Side-chain requirements of a nanobody interface with a DUF1330 protein

A surface that mixes oily and polar groups poses a double problem: a binder must cover the nonpolar side chains closely while compensating any polar group that it takes out of water. The site examined here, on a DUF1330 domain-containing protein from Rhodospirillales, was such a surface, built from helices and strands that presented aromatic and aliphatic residues alongside amides and charges. Nothing was measured in the laboratory, and both the structures and the effects of mutations were computed.

Target sequence: MAAYVIYNLTELVDEKAMGDYVQKFNAMFGKYDGKVLAIAPDFDVLEGDWNAERVVIIEFADMHALKRWHDADEYHPLIKLRQSAARGDMIALTGLG

Starting nanobody (VHH): EVQLVESGGGLVQAGESLRLSCAASGSLGFIYSMGWYRQPPGKQREGVAAIYAGGSTKYAESVKGRFAISKANAKNTVYLQMNSLRPEDTAVYYCKVDALWRDYWGQGTQVTVSS

Folding the sequences together gives this model.
Amino acid sequence: MAAYVIYNLTELVDEKAMGDYVQKFNAMFGKYDGKVLAIAPDFDVLEGDWNAERVVIIEFADMHALKRWHDADEYHPLIKLRQSAARGDMIALTGLG
Amino acid sequence: EVQLVESGGGLVQAGESLRLSCAASGSLGFIYSMGWYRQPPGKQREGVAAIYAGGSTKYAESVKGRFAISKANAKNTVYLQMNSLRPEDTAVYYCKVDALWRDYWGQGTQVTVSS
């Protein structure tokens, strides 16, 4: 069953750190077979309060594939770098199909 | 570090054409869209045209039929062909790229259309 990362970026805090993170992410992500489904620099809030500047959705073949990326030794320092550069929340969920 | 470099601006007479280019240096990664915004004198910045990763395009009503956006994926470059220019098209034109983790803006290029 496919798995999904959903990331809500709520505030960019350090542009230089974000630039560094982006460069390193782009260099490593290709081997993990994630498919970027959505990049939403804006979106419609249909109901409730939604506090994000950008929403990202990435699909993986299954949860094992998703965690192979997120839990990878090479990605761990990039998680810290991303978190120093921006406030946000990231969840993983399993789809129905 | 990503940098967007615009070129092709200048002074032209009404009815003439200009072609703007925006070249991205550095690693952009996944791109949602590339596009152009403009800021007329004394006015707020407004969207002009965008081209999305899937190839679809969007235009402001005021430029439909006169402007055409295109991209060269191999060069990370977006173009704005501006035909039948009018004095009201006078503005600083900015390139914008929306990517996975953030957006990027160019420094702007001046377009002046005299009557």

Residues were numbered sequentially along each chain, without an antibody numbering scheme. In the starting model, CDR3 of the binder placed Leu100 against target Phe25, Val36, Ile39 and Val56, and Trp101 against target Tyr7, Tyr21, Val22, Phe25 and Arg82. Binder Asp98 formed a salt bridge with target Arg54, while CDR1 contributed Ser27, Phe30 and Tyr32. All mutations were made in the binder. Each design was derived from, and compared with, the best one so far, termed the incumbent.

(1) The combination p.Tyr32Asp/p.Ala99Tyr/p.Arg102Ile was predicted to be harmful, and the starting design remained the incumbent. Binder Tyr32 had rested on target Ile39 and Pro41, Ala99 had made a backbone hydrogen bond to target Arg54, and Arg102 had lain against target Met18. The variant could not be placed reliably. A carboxylate would be a poor partner for isoleucine and proline, although its share of the loss was not separable.

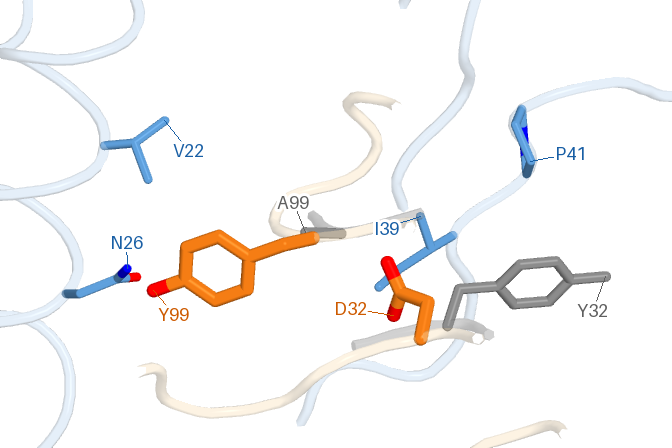
Binder p.Tyr32Asp and p.Ala99Tyr, laid onto the earlier pose near target Val22, Asn26, Ile39 and Pro41, with old side chains in gray, new ones in orange and target residues in blue. Each close-up shows one of several predicted models, with close polar atoms joined by dashes; the discussion ignores those that don't recur across predictions.

(2) Introducing p.Gly29Lys/p.Ala99Glu/p.Arg102Met was predicted to be helpful, and this design became the incumbent. Where glycine had only grazed target Asn26, binder Lys29 lay along it and hydrogen-bonded to its backbone. Binder Glu99 also bonded to that asparagine, while preserving the backbone link to target Arg54. Binder Met102 extended its coverage from target Met18 to Glu15 and Val22, and binder Phe30 gained target Phe25 and Asn26. Polar partners for the amide and a flexible, nonpolar chain on the helix may each have contributed.

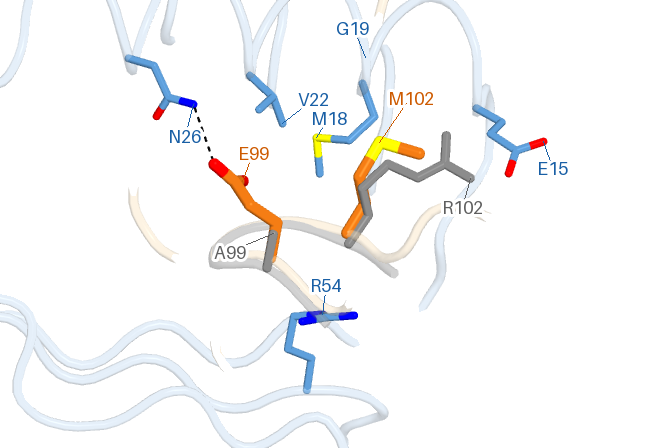
Binder p.Arg102Met and p.Ala99Glu with target Glu15, Met18, Val22, Asn26 and Arg54.

(3) For p.Ser27Tyr/p.Phe30His/p.Tyr32Glu, the predicted effect was harmful. Binder Tyr27 kept the backbone hydrogen bonds to target Gln23 and Asn26. However, whereas Phe30 had covered target Phe25, Asn26, Phe29 and Val36, His30 reached only Val36. Binder Glu32 lost target Pro41, and Lys29 lost its hydrogen bond. The more polar replacements apparently left part of the hydrophobic surface uncovered.

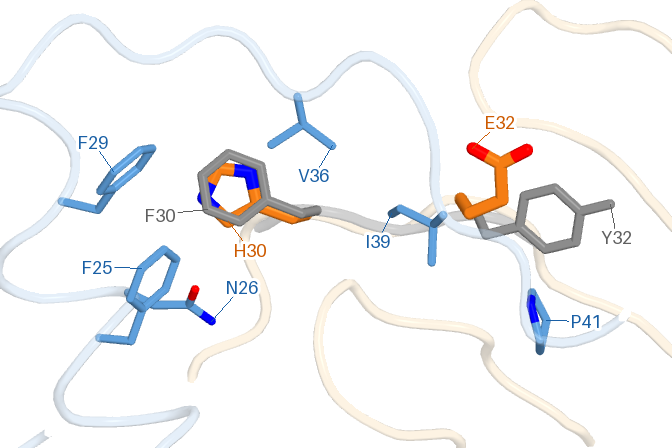
Binder p.Phe30His and p.Tyr32Glu with target Phe25, Phe29, Val36, Ile39 and Pro41.

(4) The design carrying p.Leu28Met/p.Tyr32His/p.Leu100Val was also predicted to be harmful. Binder position 28 stayed at the margin of target Asn26, and His32 retained target Ile39 but not Pro41. Binder Val100 still met target Val36, Ile39 and Val56, yet no longer reached Phe25. Valine is a carbon shorter than leucine and may have underfilled this nonpolar recess.

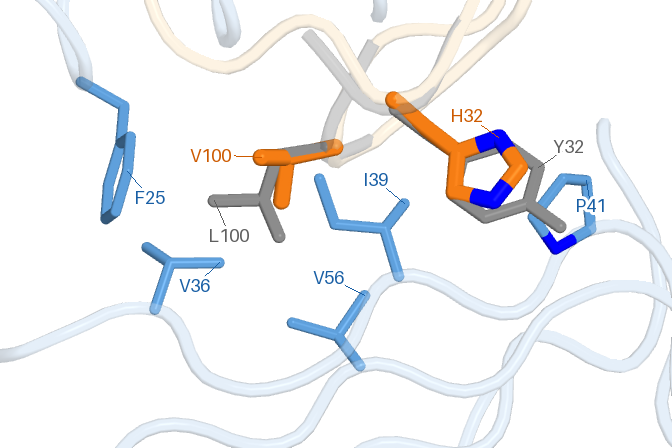
Binder p.Leu100Val and p.Tyr32His with target Phe25, Val36, Ile39, Pro41 and Val56.

(5) Together, p.Glu99Asn/p.Tyr104His were predicted to be very harmful. The shorter, neutral Asn99 of the binder kept the backbone bond to target Arg54 but gave up the hydrogen bond to target Asn26. Binder Tyr104 had lightly brushed target Gly19 and Val22, whereas histidine made no lasting contact. These modest changes explained the size of the loss only in part.

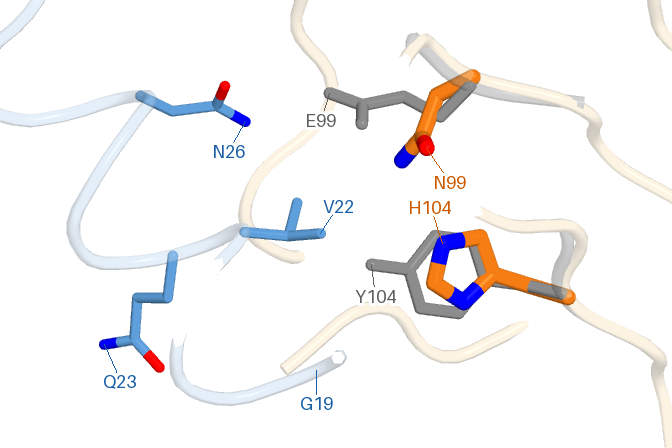
Binder p.Glu99Asn and p.Tyr104His with target Gly19, Val22, Gln23 and Asn26.

(6) A strongly harmful effect was predicted for p.Ser27Thr/p.Phe30Met/p.Leu100Gln. No dependable binding arrangement emerged. Binder Phe30 and Leu100 had jointly covered target Phe25 and Val36, so removing the ring and introducing a polar amide probably disturbed the same hydrophobic patch from both sides. The effect of threonine, at a position that had bonded to target Gln23 and Asn26, was unresolved.

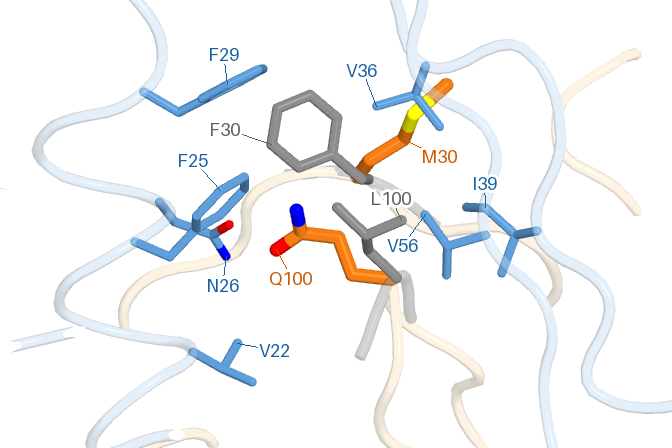
Binder p.Phe30Met and p.Leu100Gln, laid onto the earlier pose beside target Phe25, Phe29, Val36, Ile39 and Val56.

(7) The pair p.Ser27Val/p.Trp101Gln was predicted to be severely harmful. Again, the position of the nanobody was uncertain. Binder Trp101 had occupied a pocket lined by target Tyr7, Tyr21, Val22, Phe25 and Arg82, and glutamine offers neither the breadth nor the nonpolar face of an indole. This was a plausible cause, though valine also added a branched, oily group beside target Gln23.

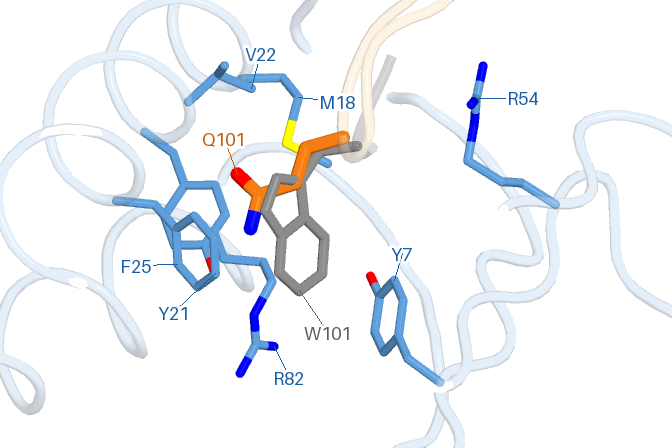
Binder p.Trp101Gln, laid onto the earlier pose among target Tyr7, Tyr21, Val22, Phe25 and Arg82.

(8) With p.Lys29Leu/p.Ser56Thr/p.Trp101Phe, the change was predicted to be harmful. Binder Phe101 preserved most of the pocket contacts and touched target Met18, but fell short of target Arg82. Binder Leu29 still lay on target Asn26 without being able to donate lysine's hydrogen bond, and binder position 56, in CDR2, remained clear of the target. The milder loss than in design 7 suggested that a smaller aromatic ring could partly stand in for tryptophan.

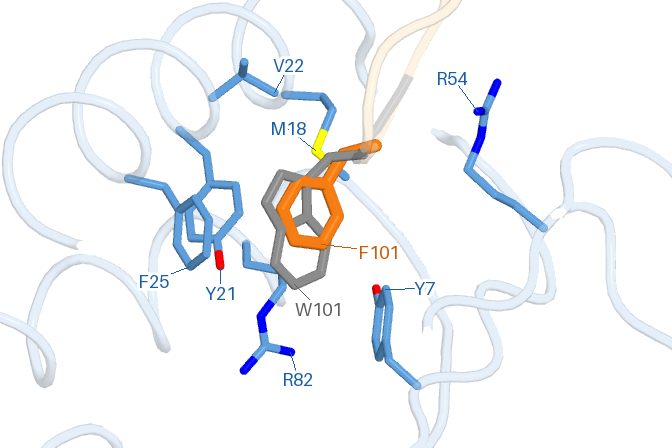
Binder p.Trp101Phe with target Tyr7, Met18, Tyr21, Val22, Phe25 and Arg82.

(9) The mutations p.Ser27Lys/p.Tyr32Asn/p.Asp98Asn were predicted to be highly harmful. No trustworthy complex was obtained, so only the former contacts could be interpreted. Binder Ser27 had sat close to target Gln23 and Asn26, Tyr32 on target Ile39 and Pro41, and Asp98 on the same proline. Poorer nonpolar coverage was one possible cause, as was a more positive binder facing target Arg54.

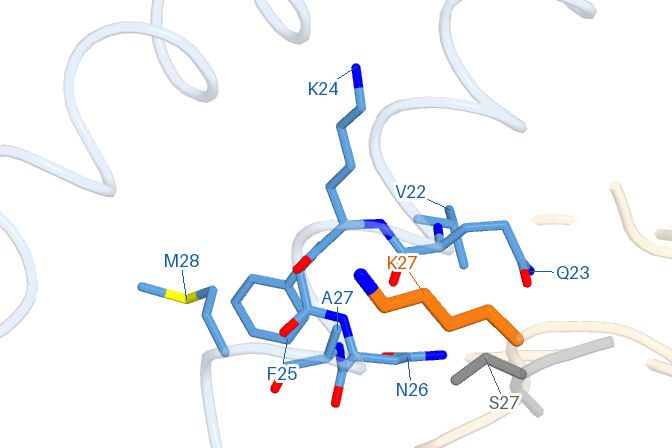
Binder p.Ser27Lys, laid onto the earlier pose beside target Gln23, Lys24, Asn26 and Ala27.

(10) The pair p.Tyr32His/p.Leu100Met was predicted to be helpful and was carried forward in a new incumbent. Binder His32 this time held both target Ile39 and Pro41, as tyrosine had. Binder Met100 retained all of leucine's partners and reached further, to target Ile58, while binder Glu99 exchanged its hydrogen bond to target Asn26 for contact with Val22. Since His32 also appeared in design 4, the contrast suggested that a long, flexible chain suited position 100 better than valine, although position 28 differed too.

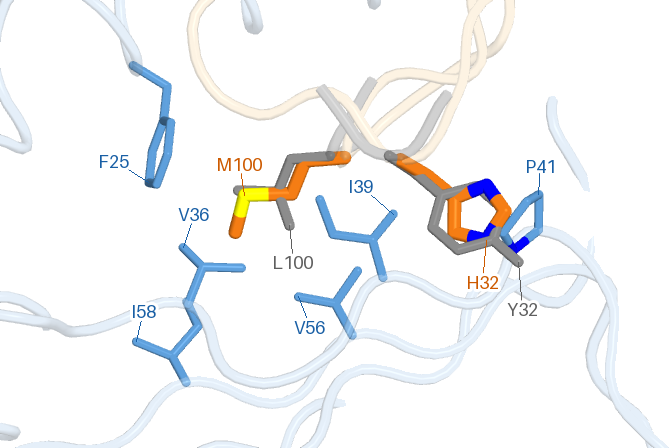
Binder p.Leu100Met and p.Tyr32His with target Phe25, Val36, Ile39, Pro41, Val56 and Ile58.

(11) Combining p.Leu28Val/p.Glu99Tyr was predicted to be markedly harmful. Binder Tyr99 itself looked well accommodated, keeping its contacts with target Val22 and Arg54 and adding a hydrogen bond to target Asn26. However, binder Val28 drew away from that asparagine, and Lys29 lost both its packing and its hydrogen bond there. Either the bulky ring or the altered loop residue might have displaced CDR1.

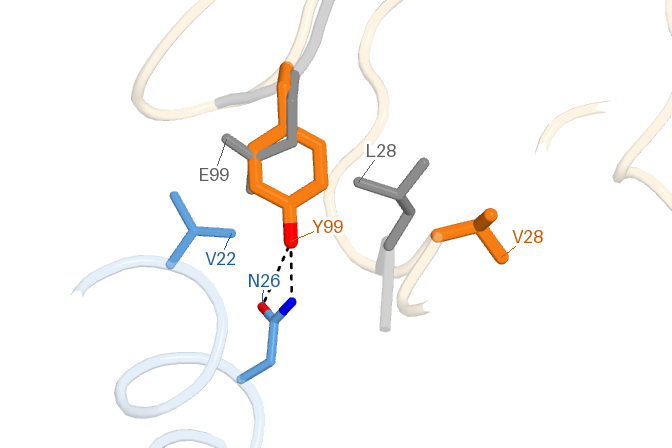
Binder p.Glu99Tyr and p.Leu28Val with target Val22 and Asn26.

(12) The prediction for p.Ser27Asn/p.Tyr104Glu was that it would be harmful. Binder Asn27 gained contacts, lying against and making backbone bonds to target Gln23 and Asn26, where serine had bonded only to Gln23. In contrast, binder Glu104 lost tyrosine's light touch on target Gly19 and Val22, and Glu99 also left Val22. Added contact in CDR1 therefore did not ensure a better design, perhaps because the helix was less well covered elsewhere.

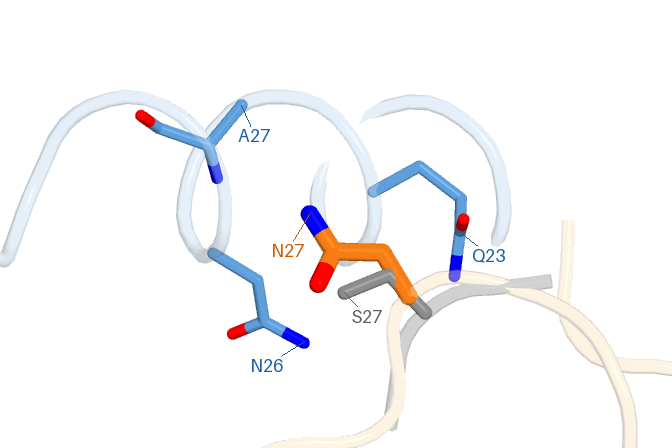
Binder p.Ser27Asn with target Gln23, Asn26 and Ala27.

(13) The double mutation p.Phe30Val/p.Trp101Asp was predicted to be very harmful. The variant had no well-defined placement on the target. It lacked the binder ring that had covered target Phe25, Phe29 and Val36, as well as the one that had filled the Tyr7 and Tyr21 pocket. Burying aspartate there would be expected to carry a large desolvation cost, even with target Arg82 nearby.

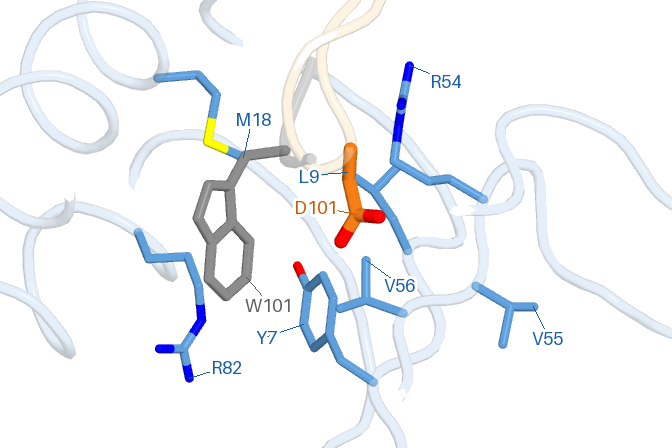
Binder p.Trp101Asp, laid onto the earlier pose near target Tyr7, Leu9, Met18, Arg54 and Arg82.

(14) A severely harmful result was likewise predicted for p.Phe30Ser/p.His32Met. The complex could not be modelled with confidence, although binder Trp101 and Met100 were intact. Serine is too small and polar to replace phenylalanine against target Phe25, Phe29 and Val36, and methionine lacks the flat ring that had met target Ile39 and Pro41. CDR3 thus appeared to need support from CDR1.

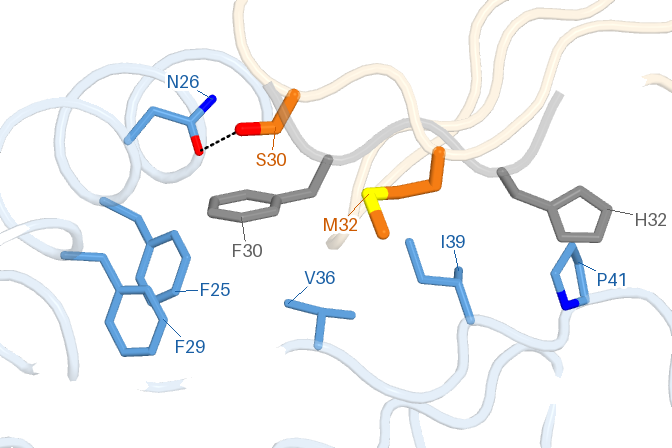
Binder p.Phe30Ser and p.His32Met with target Phe25, Phe29, Val36, Ile39 and Pro41.

(15) The substitutions p.Asp98Tyr/p.Glu99Asp were predicted to be strongly harmful. Binder Tyr98 stayed on target Pro41 and both packed against and hydrogen-bonded to target Arg54, but binder His32 lost the proline. The shortened Asp99 kept its backbone bond while losing target Val22. The new ring may have crowded the histidine, and a negative charge at position 99 was evidently insufficient to offset the changes.

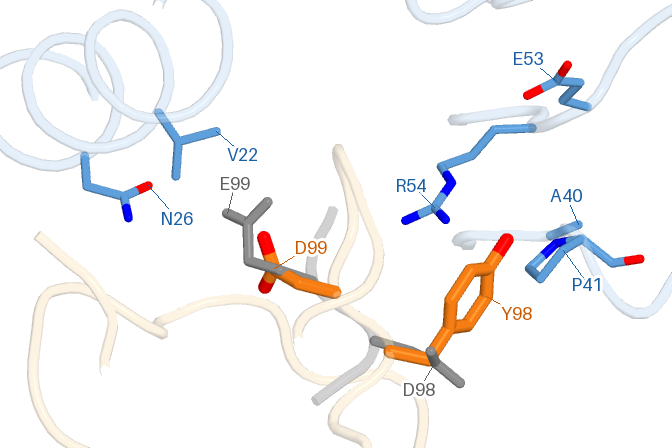
Binder p.Glu99Asp and p.Asp98Tyr with target Val22, Asn26, Pro41 and Arg54.

(16) For p.Ser27Arg/p.Asp98Glu/p.Trp101Ile, the computed effect was very harmful. Binder Ile101 abandoned the aromatic pocket for target Leu9, Met18 and Arg54, and Glu98 only skimmed target Pro41. Binder Arg27 gained contacts with target Asn26 and Ala27, but Phe30 lost target Phe29 and His32 lost target Ile39. The pattern suggested that the interface had shifted, and that hydrophobicity without the shape of a ring was inadequate at position 101.

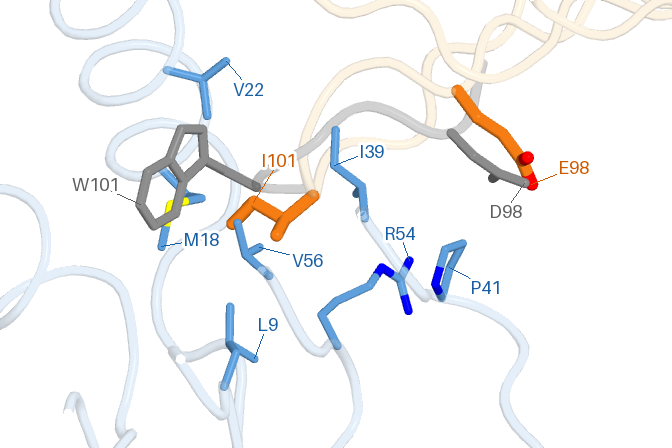
Binder p.Trp101Ile and p.Asp98Glu with target Leu9, Met18, Pro41 and Arg54.

(17) The pair p.Ile31Asn/p.Tyr104Ser was predicted to be highly harmful. Binder position 31 was only marginally in touch with target Ile39 before and after. Ser104 lost the faint contacts with target Gly19 and Val22, binder Glu99 left Val22, and binder Glu1 formed a backbone bond with Gly19. Such peripheral changes did not explain so large a loss; the replaced residues may have supported the binder's own loops.

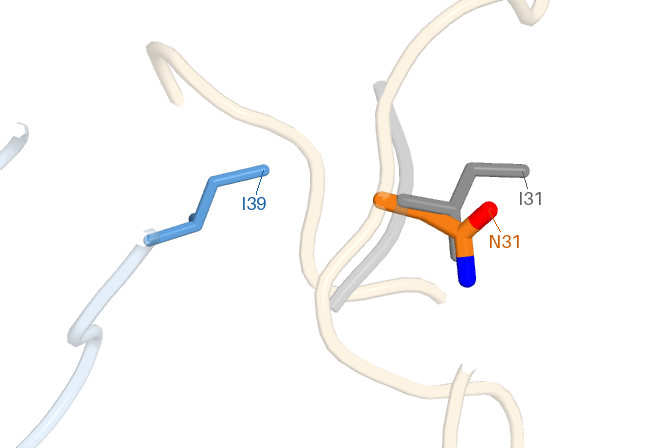
Binder p.Ile31Asn with target Ile39.

(18) Introducing p.Gly26Leu/p.Gly54Asp was predicted to be helpful, and the incumbent was replaced. Neither binder position, in CDR1 and CDR2 respectively, made a persistent contact with the target before or after mutation, so the contacts offered no explanation. Replacing glycine restricts backbone freedom and might have steadied the loops, but this remained conjecture.

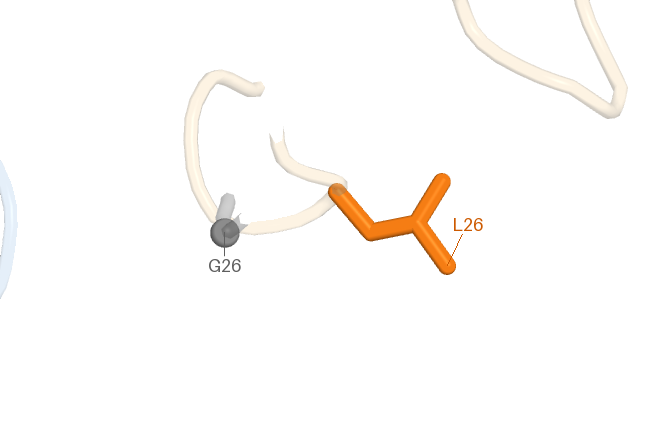
Binder p.Gly26Leu, with the old binder laid onto the new pose and no target residue close enough to be drawn.

(19) The combination p.Trp101Met/p.Asp103Ile was predicted to be severely harmful. Binder Met101 kept target Tyr7, Met18 and Tyr21, but traded Val22, Phe25 and Arg82 for Leu9 and Arg54. Binder Ile103 could not maintain aspartate's salt bridge to target Arg54, which binder Asp98 took over while leaving target Pro41. As in design 16, binder Phe30 lost target Phe29 and His32 lost target Ile39, suggesting that tryptophan had helped to position the wider interface.

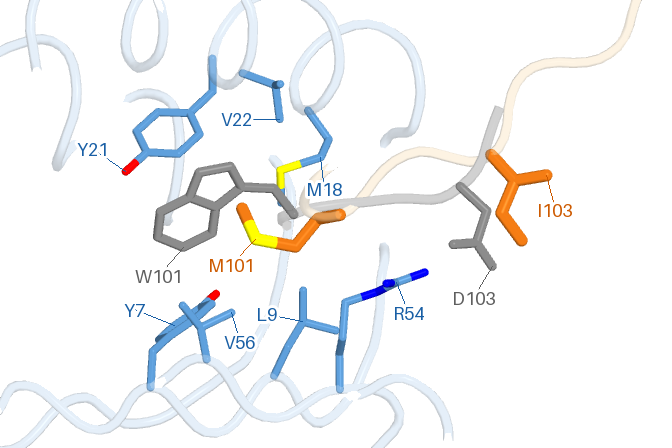
Binder p.Trp101Met and p.Asp103Ile with target Tyr7, Leu9, Met18, Tyr21, Val22 and Arg54.

Design 18 was the best overall. It was predicted to be far better than the start, with a confidently modelled interface, and it carried p.Gly26Leu/p.Gly29Lys/p.Tyr32His/p.Gly54Asp/p.Ala99Glu/p.Leu100Met/p.Arg102Met. In its model, binder Glu99 again bonded to target Asn26, and Met100 no longer reached target Ile58, so these finer contacts were not constant.

Final nanobody: EVQLVESGGGLVQAGESLRLSCAASLSLKFIHSMGWYRQPPGKQREGVAAIYADGSTKYAESVKGRFAISKANAKNTVYLQMNSLRPEDTAVYYCKVDEMWMDYWGQGTQVTVSS

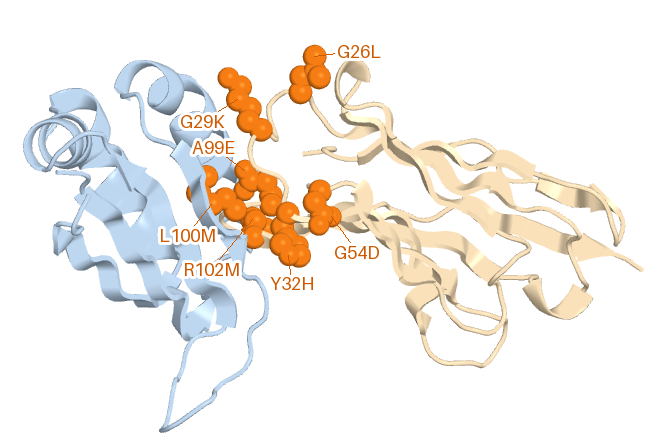
The whole final complex, with the target in pale blue, the binder in pale orange and the side chains that differ from the start as orange spheres.

No mutation was tested alone, so the preferences of this target were inferred from recurring patterns. The predictions favored a hydrophobic core on the binder: tryptophan at 101 for the pocket of target Tyr7, Met18, Tyr21, Val22, Phe25 and Arg82; phenylalanine at 30 for target Phe25, Phe29 and Val36; and methionine or leucine at 100 for target Phe25, Val36, Ile39 and Val56. A histidine or tyrosine ring at binder position 32 suited target Ile39 and Pro41, and methionine at 102 suited the helix around target Met18.

Around that core, the predictions favored binder Ser27, Lys29 and Glu99 as hydrogen-bonding partners for target Asn26, and Asp98 beside target Pro41. Target Arg54 was met by the binder backbone at 99 and the carboxylate of Asp103. Binder Leu26 and Asp54 were favored as a pair, for reasons the contacts did not reveal. The predictions argued against smaller or more polar residues at binder positions 30, 100 and 101, the loss of the ring at 32, and the replacement of Ser27 or the seemingly peripheral Tyr104.